# Mutating a nanobody against a pyridoxamine 5'-phosphate oxidase family protein

A tryptophan flanked by aspartates marks this site on a pyridoxamine 5'-phosphate oxidase family protein from Geodermatophilaceae. Beside that acidic stretch lies a helix bearing glutamates, arginines and a serine.

Target sequence: MSEPNAPVGIMSEEECWERLRSTPIGRVAMSIGNEVEVFPVNYEVKEDAIFLRTAEGTKLFGIAIGRPVAMEIDDWDDVQGWSVIAKCTARMLDHEEEKREADGVSLQAWVPTRKNVIVKLTPTKVSGRVFTFGDEPEDPWQ

Starting nanobody: EVQLVESGGGLVQAGGSLRLSCVASGITVSGRRMAWYRQPPGNERDWVATIGRDYTLYADSVKGRFTVSRDNAKNTLYLQMNSLEPEDTATYYCWDVVRDIWGQGTLVTVSS

In silico complex, binder last:
Amino acid sequence: MSEPNAPVGIMSEEECWERLRSTPIGRVAMSIGNEVEVFPVNYEVKEDAIFLRTAEGTKLFGIAIGRPVAMEIDDWDDVQGWSVIAKCTARMLDHEEEKREADGVSLQAWVPTRKNVIVKLTPTKVSGRVFTFGDEPEDPWQ
Amino acid sequence: EVQLVESGGGLVQAGGSLRLSCVASGITVSGRRMAWYRQPPGNERDWVATIGRDYTLYADSVKGRFTVSRDNAKNTLYLQMNSLEPEDTATYYCWDVVRDIWGQGTLVTVSS
């Protein structure tokens, strides 16, 4: 459970993973040359890893091998929200690796195609924040 | 204030069925990301199922046996549990993912 008494709270790693398991869509950011690319992904968590299935991202993730990538998820209502960032390394899985490492992963591609590949994101750091919406906090020096 | 109240737990024989309810107040469950977790005796909480606006997700251990649903008119979340096994024995909690609010739980005991 998060600390609810401040406008911005820090989430524990366990709380971050709870949201990762309960959220099916996020955004991946990666650096390619001098550009930053951001795109939505459908993902599934299995154990301590995050799995994506993508056809359109194959070239992009091929370029990202060995480089850091970030995945972000969030949700909110009119009172409170949260954001979780998983900083990861990425690896595209071949068919034998899929059988070994992604057994039971049931992701559907956003566009069905036989050319989909599974990308495994291995988190190196997971962090999150909780926001309570409302008026600006009062100045503590008053 | 947001409040979640689970009910429907009890003792059931292996192979049986049970439906849990989670009545919400202070939030509207329609379209909202809600989840079920369970805590087996002496163990950590395990994720069971999540329901969102147009999707459901299930842990592998319950897939095909459990169904999460909601009745928006009653502001209530349900977990239908079929083909229960002794390993399903746990306290079951509903969870509001956005507000990070948990119910107090309802105990399910599955006897062999």

Every structure and every verdict on binding here came from computation, not experiment. Numbering is sequential along each chain, rather than by an antibody scheme. All mutations were in the binder, made on the best design so far, called the template.

Initially, the binder's CDR1 arginines, R32 and R33, formed salt bridges with target D77 and D75. CDR2 covered target S22 and P24, while CDR3 spanned the helix and the acidic stretch.

## R99Q and D100S

R99Q with D100S scored about level with the template, which was retained. In CDR3, Q99 replaced salt bridges to target D77 and D78 with a hydrogen bond to D77. S100 lost the bridge to target R19 but removed a negative charge near E15 and E18, so losses and gains may have cancelled.

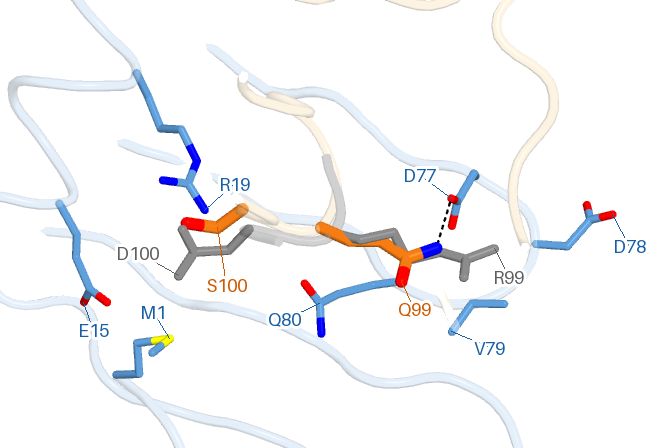
R99Q and D100S near target E15, R19, D77 and D78, with old side chains gray, new ones orange and target residues blue. Each close-up shows one of several predicted models, with close polar atoms joined by dashes; some don't hold up in repeat predictions, and the text doesn't count them.

## T50L and D100E

The T50L and D100E mutant scored far below the template and could not be placed reliably. Leucine lacks the hydroxyl with which T50 had hydrogen-bonded to target S22, and glutamate kept a negative charge at a position near the helix's glutamates. Either could have mattered.

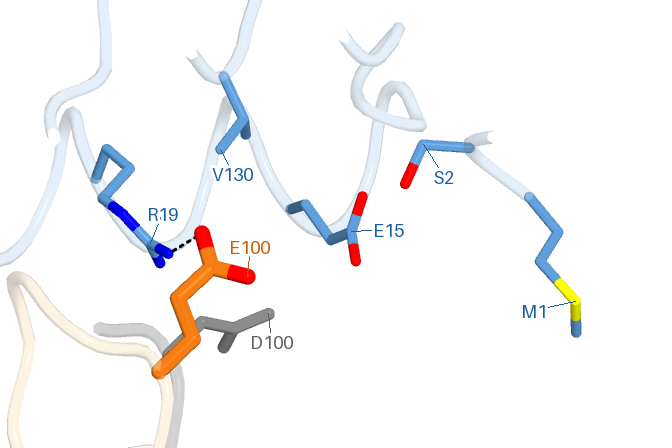
D100E with target E15 and R19.

## R32P and L57F

With R32P and L57F, predicted affinity was much lower and the binding mode uncertain. Proline could not reproduce R32's salt bridge to target D77, while phenylalanine added bulk where L57 had rested against target P24.

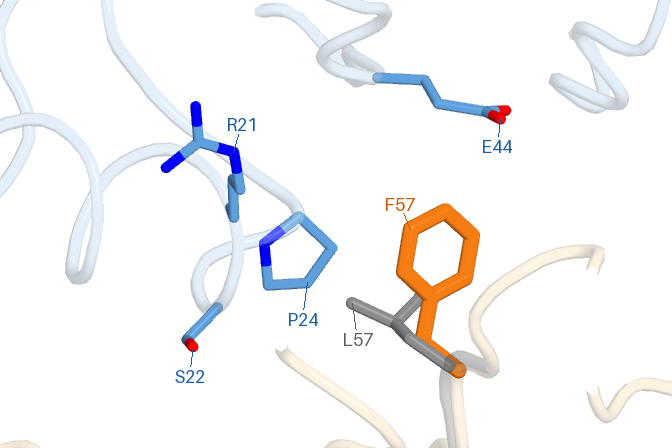
L57F overlaid on the earlier design's pose, near target S22 and P24.

## L57S and D100N

L57S with D100N improved the modelled interface and became the template. S57 gave up steady contact with target P24. N100 stayed against target R19 and hydrogen-bonded to E15, plausibly turning repulsion into attraction. Binder R33, Y37 and W47 also gained contacts with target T23, E18 and S22, respectively.

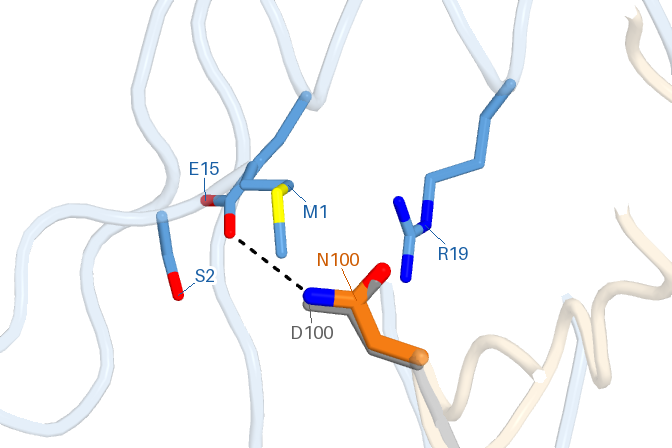
D100N with target E15 and R19.

## R33K and T50E

R33K with T50E underperformed badly in silico, leaving no dependable pose. R33 had engaged both target T23 and D75; lysine keeps the charge but lacks arginine's broad hydrogen-bonding head. Glutamate brought length and charge where T50 had bonded to the backbone of target S22.

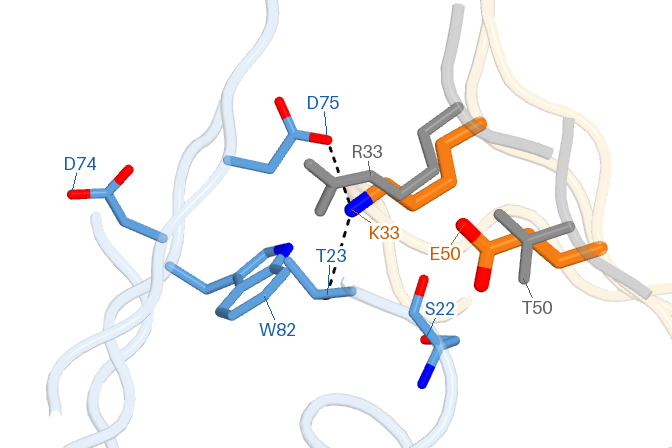
R33K and T50E near target S22, T23 and D75.

## R33L and V98L

Predicted affinity fell steeply with R33L and V98L, and the pose was unresolved. Leucine at 33 could not form the salt bridge to target D75. At 98, it changed the shape of a side chain that had nestled against target D75, W76 and D77.

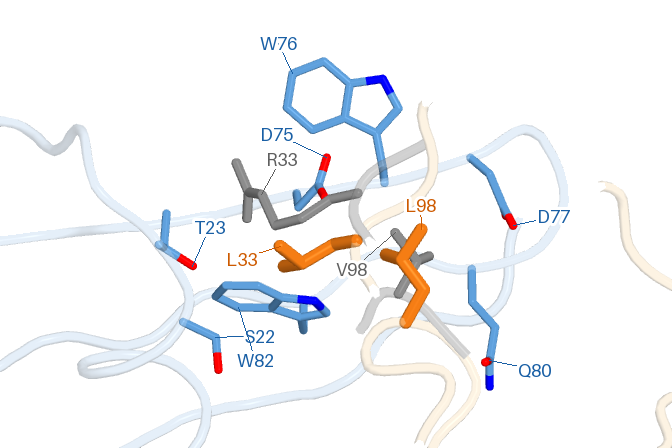
R33L and V98L near target T23, D75 and W76.

## W95I and V98W

The W95I and V98W mutant scored far below the template, without a trustworthy pose. In CDR3, isoleucine removed the broad ring that had covered target E18 and R19, while tryptophan may have been too large for valine's place beside target W76.

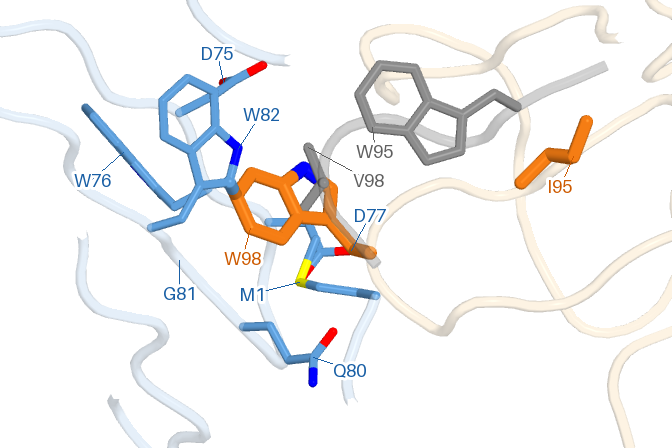
W95I and V98W with target D75, W76 and W82.

## R33Y and Y55R

Combining R33Y and Y55R gave much lower predicted affinity and no convincing placement. The pair removed the positive charge facing target D75 and the aromatic ring lying on target P24, both chemically natural partners.

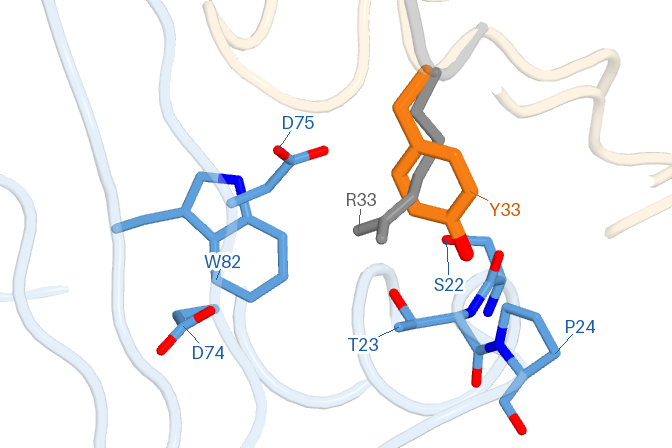
R33Y overlaid on the earlier design's pose, near target T23 and D75.

## A35V and V98I

A35V with V98I outperformed the template in silico and replaced it. In CDR1, V35 reached target S22, where alanine had made no steady contact. I98 kept valine's contacts with target D75, W76 and D77. Modest extra bulk probably filled space, although either mutation could have supplied the gain.

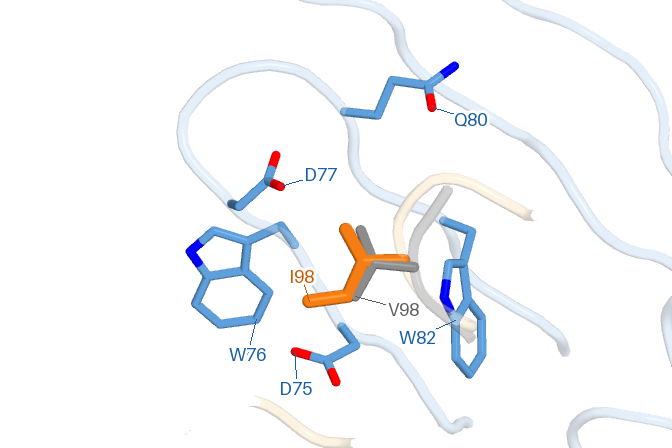
V98I with target D75, W76 and D77.

## R32V and R99N

The modelled interface deteriorated sharply with R32V and R99N. V32 had no steady contact, and N99 hydrogen-bonded to target Q80 instead of bridging to D77 and D78. Binder V97 also lost its backbone bond to target W82. Removing both positive charges beside the acidic loop was probably costly.

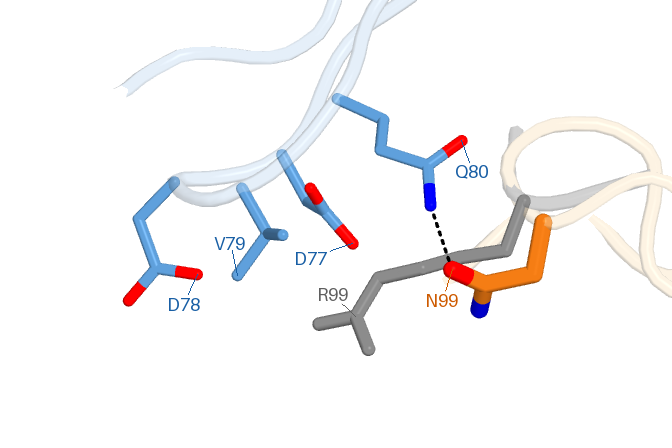
R99N near target D77, D78 and Q80.

## R33F and I98E

R33F with I98E scored far below the template, and its position on the target was uncertain. Phenylalanine could not replace the salt bridge to target D75, and glutamate put a negative charge where isoleucine had lain against D75 and D77.

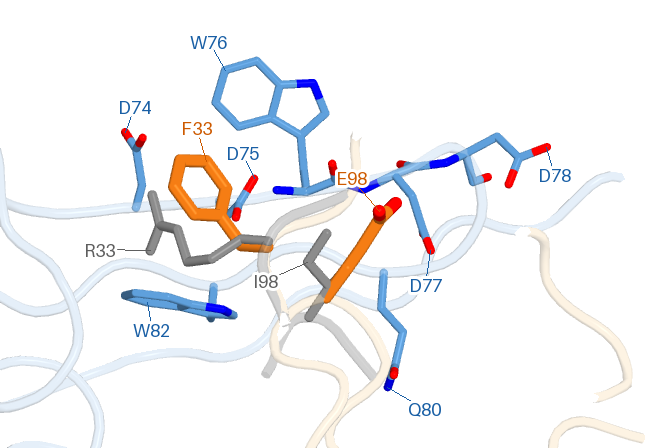
R33F and I98E overlaid on the earlier design's pose, near target D75, W76 and D77.

## R33Y and Y55N

Predicted affinity was much lower for R33Y with Y55N. Y33 lay against target T23 and P24 but no longer engaged D75, and N55 only grazed P24 and I25. The backbone bond from binder V97 to target W82 vanished too. The new ring apparently could not offset these losses.

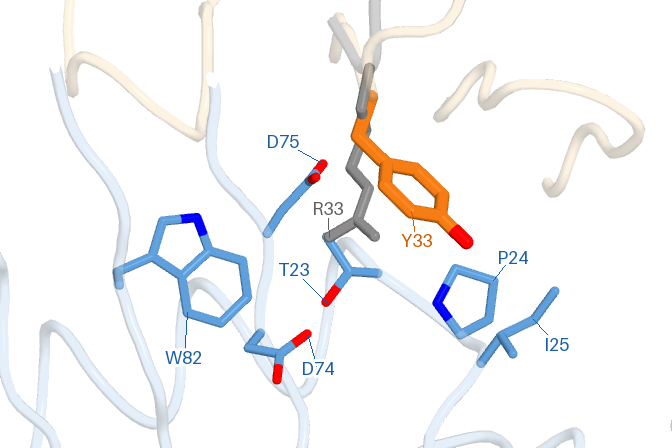
R33Y with target T23, P24 and D75.

## R32L and Y55L

The R32L and Y55L mutant underperformed by a wide margin in silico. L55 still covered target P24 and added I25, but L32 lost the bridge to target D77, and the backbone bond to W82 broke. This pointed toward position 32 without isolating it.

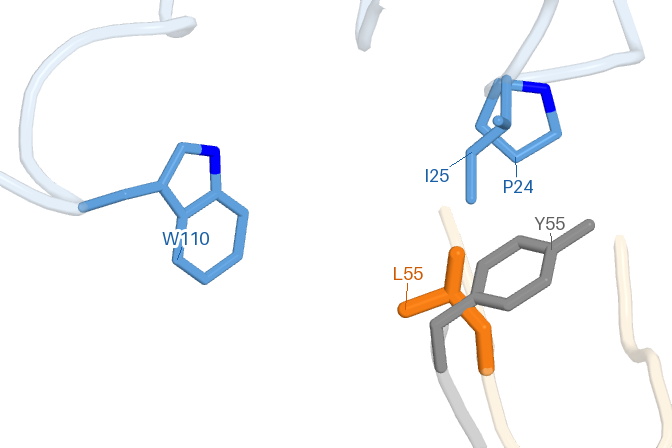
Y55L with target P24 and I25.

## V35A and I98T

V35A with I98T scored below the template. Reverting to alanine lost the contact with target S22. T98 hydrogen-bonded to target D75 and still touched W76 and D77, suggesting that the new bond did not repay the pair's reduced nonpolar bulk.

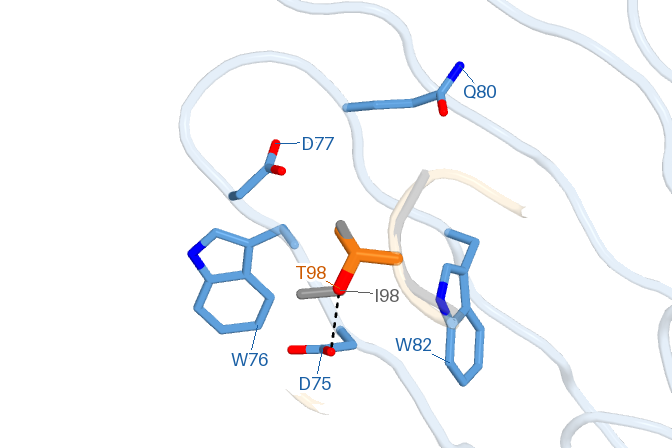
I98T with target D75, W76 and D77.

## T28S and V97D

With T28S and V97D, predicted affinity was higher, and this mutant became the template. Neither residue at 28, in CDR1, contacted the target steadily. D97 kept valine's packing and backbone bond with target W82, and added a further hydrogen bond to W82 and a backbone bond to R19. These likely outweighed its proximity to negatively charged target D75.

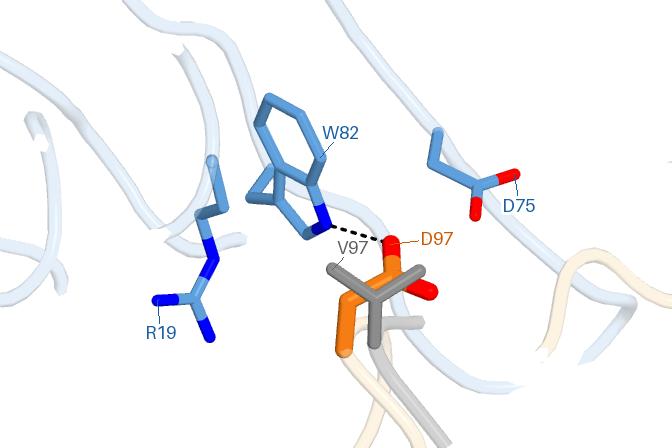
V97D with target R19, D75 and W82.

## Y55F and R99Y

Y55F with R99Y left the modelled interface about as good, and the template stood. F55 still lay on target P24, suggesting the hydroxyl was dispensable. Y99 exchanged the salt bridge to target D77 for a hydrogen bond, while binder I98 gained a backbone bond to target Q80.

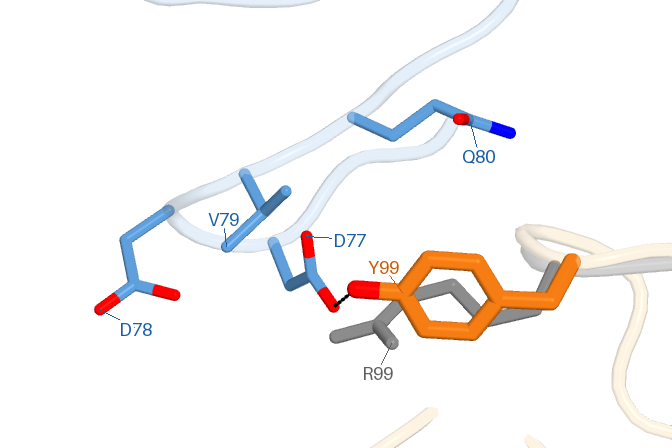
R99Y near target D77 and Q80.

## R32N and W95Y

The R32N and W95Y mutant underperformed in silico. N32 only brushed target W76 and D77, and the smaller Y95 left E18 and scarcely reached R19. Binder R33 gained bonds to target S22 but lost its bridge to D75, so the disturbance seemed to spread.

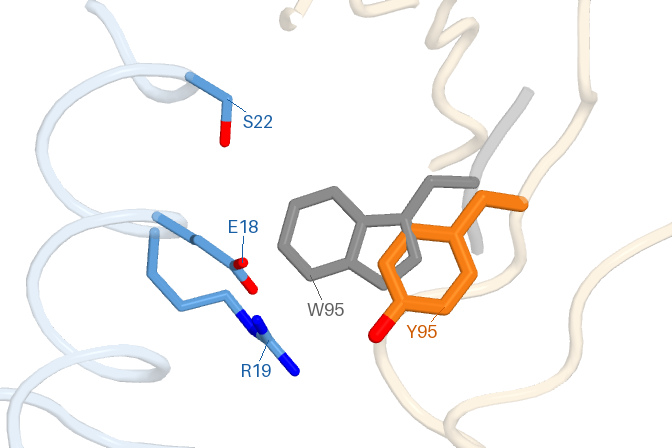
W95Y with target E18, R19 and S22.

## V35L and R99P

The modelled interface deteriorated greatly with V35L and R99P. Despite its size, L35 hardly touched target S22, and P99 abandoned D77 and V79. Binder R33 again lost its bridge to target D75. Leucine's shape or proline's rigid backbone may have shifted the fit.

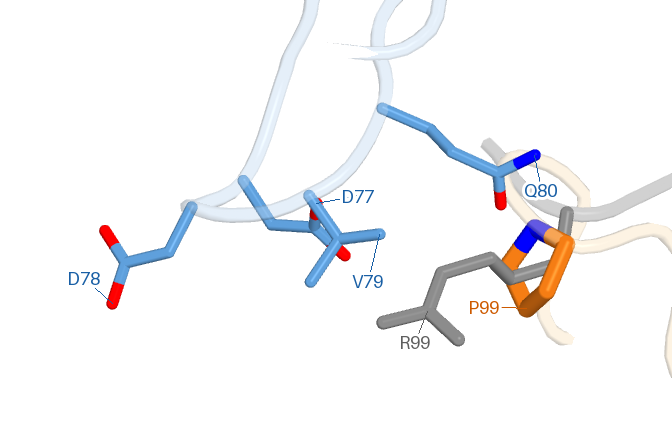
R99P near target D77, V79 and Q80.

## The final design

The best design was the template established by T28S and V97D, which also carried L57S, D100N, A35V and V98I. It scored far above the starting nanobody, with a confidently predicted interface.

Final sequence: EVQLVESGGGLVQAGGSLRLSCVASGISVSGRRMVWYRQPPGNERDWVATIGRDYTSYADSVKGRFTVSRDNAKNTLYLQMNSLEPEDTATYYCWDDIRNIWGQGTLVTVSS

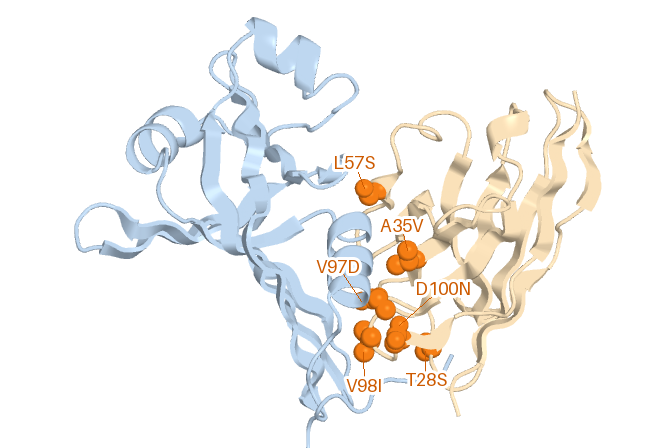
The final complex, with the target pale blue, the binder pale orange and side chains that differ from the start as orange spheres.

## What this target wants from a binder

The predictions favored arginines at binder positions 32 and 33, facing target D77 and D75. Every mutant that replaced either scored lower, though each carried a second mutation. Position 99 was more tolerant: glutamine and tyrosine, which still bonded to D77, appeared in mutants that held level.

Along the target helix, the models favored W95 over E18 and R19, a small branched V35 and a hydroxyl-bearing T50 at S22, and neutral N100 bonding to E15. Framework Y37 and W47 added support. Target P24 suited an aromatic ring at binder 55, W76 suited isoleucine at 98, and W82 suited aspartate at 97, with its backbone bond intact.

The predictions argued against removing the CDR1 charges, shrinking W95, or placing large or acidic side chains at 50 and 98. Because mutations were always tested in pairs, these preferences remain inferences.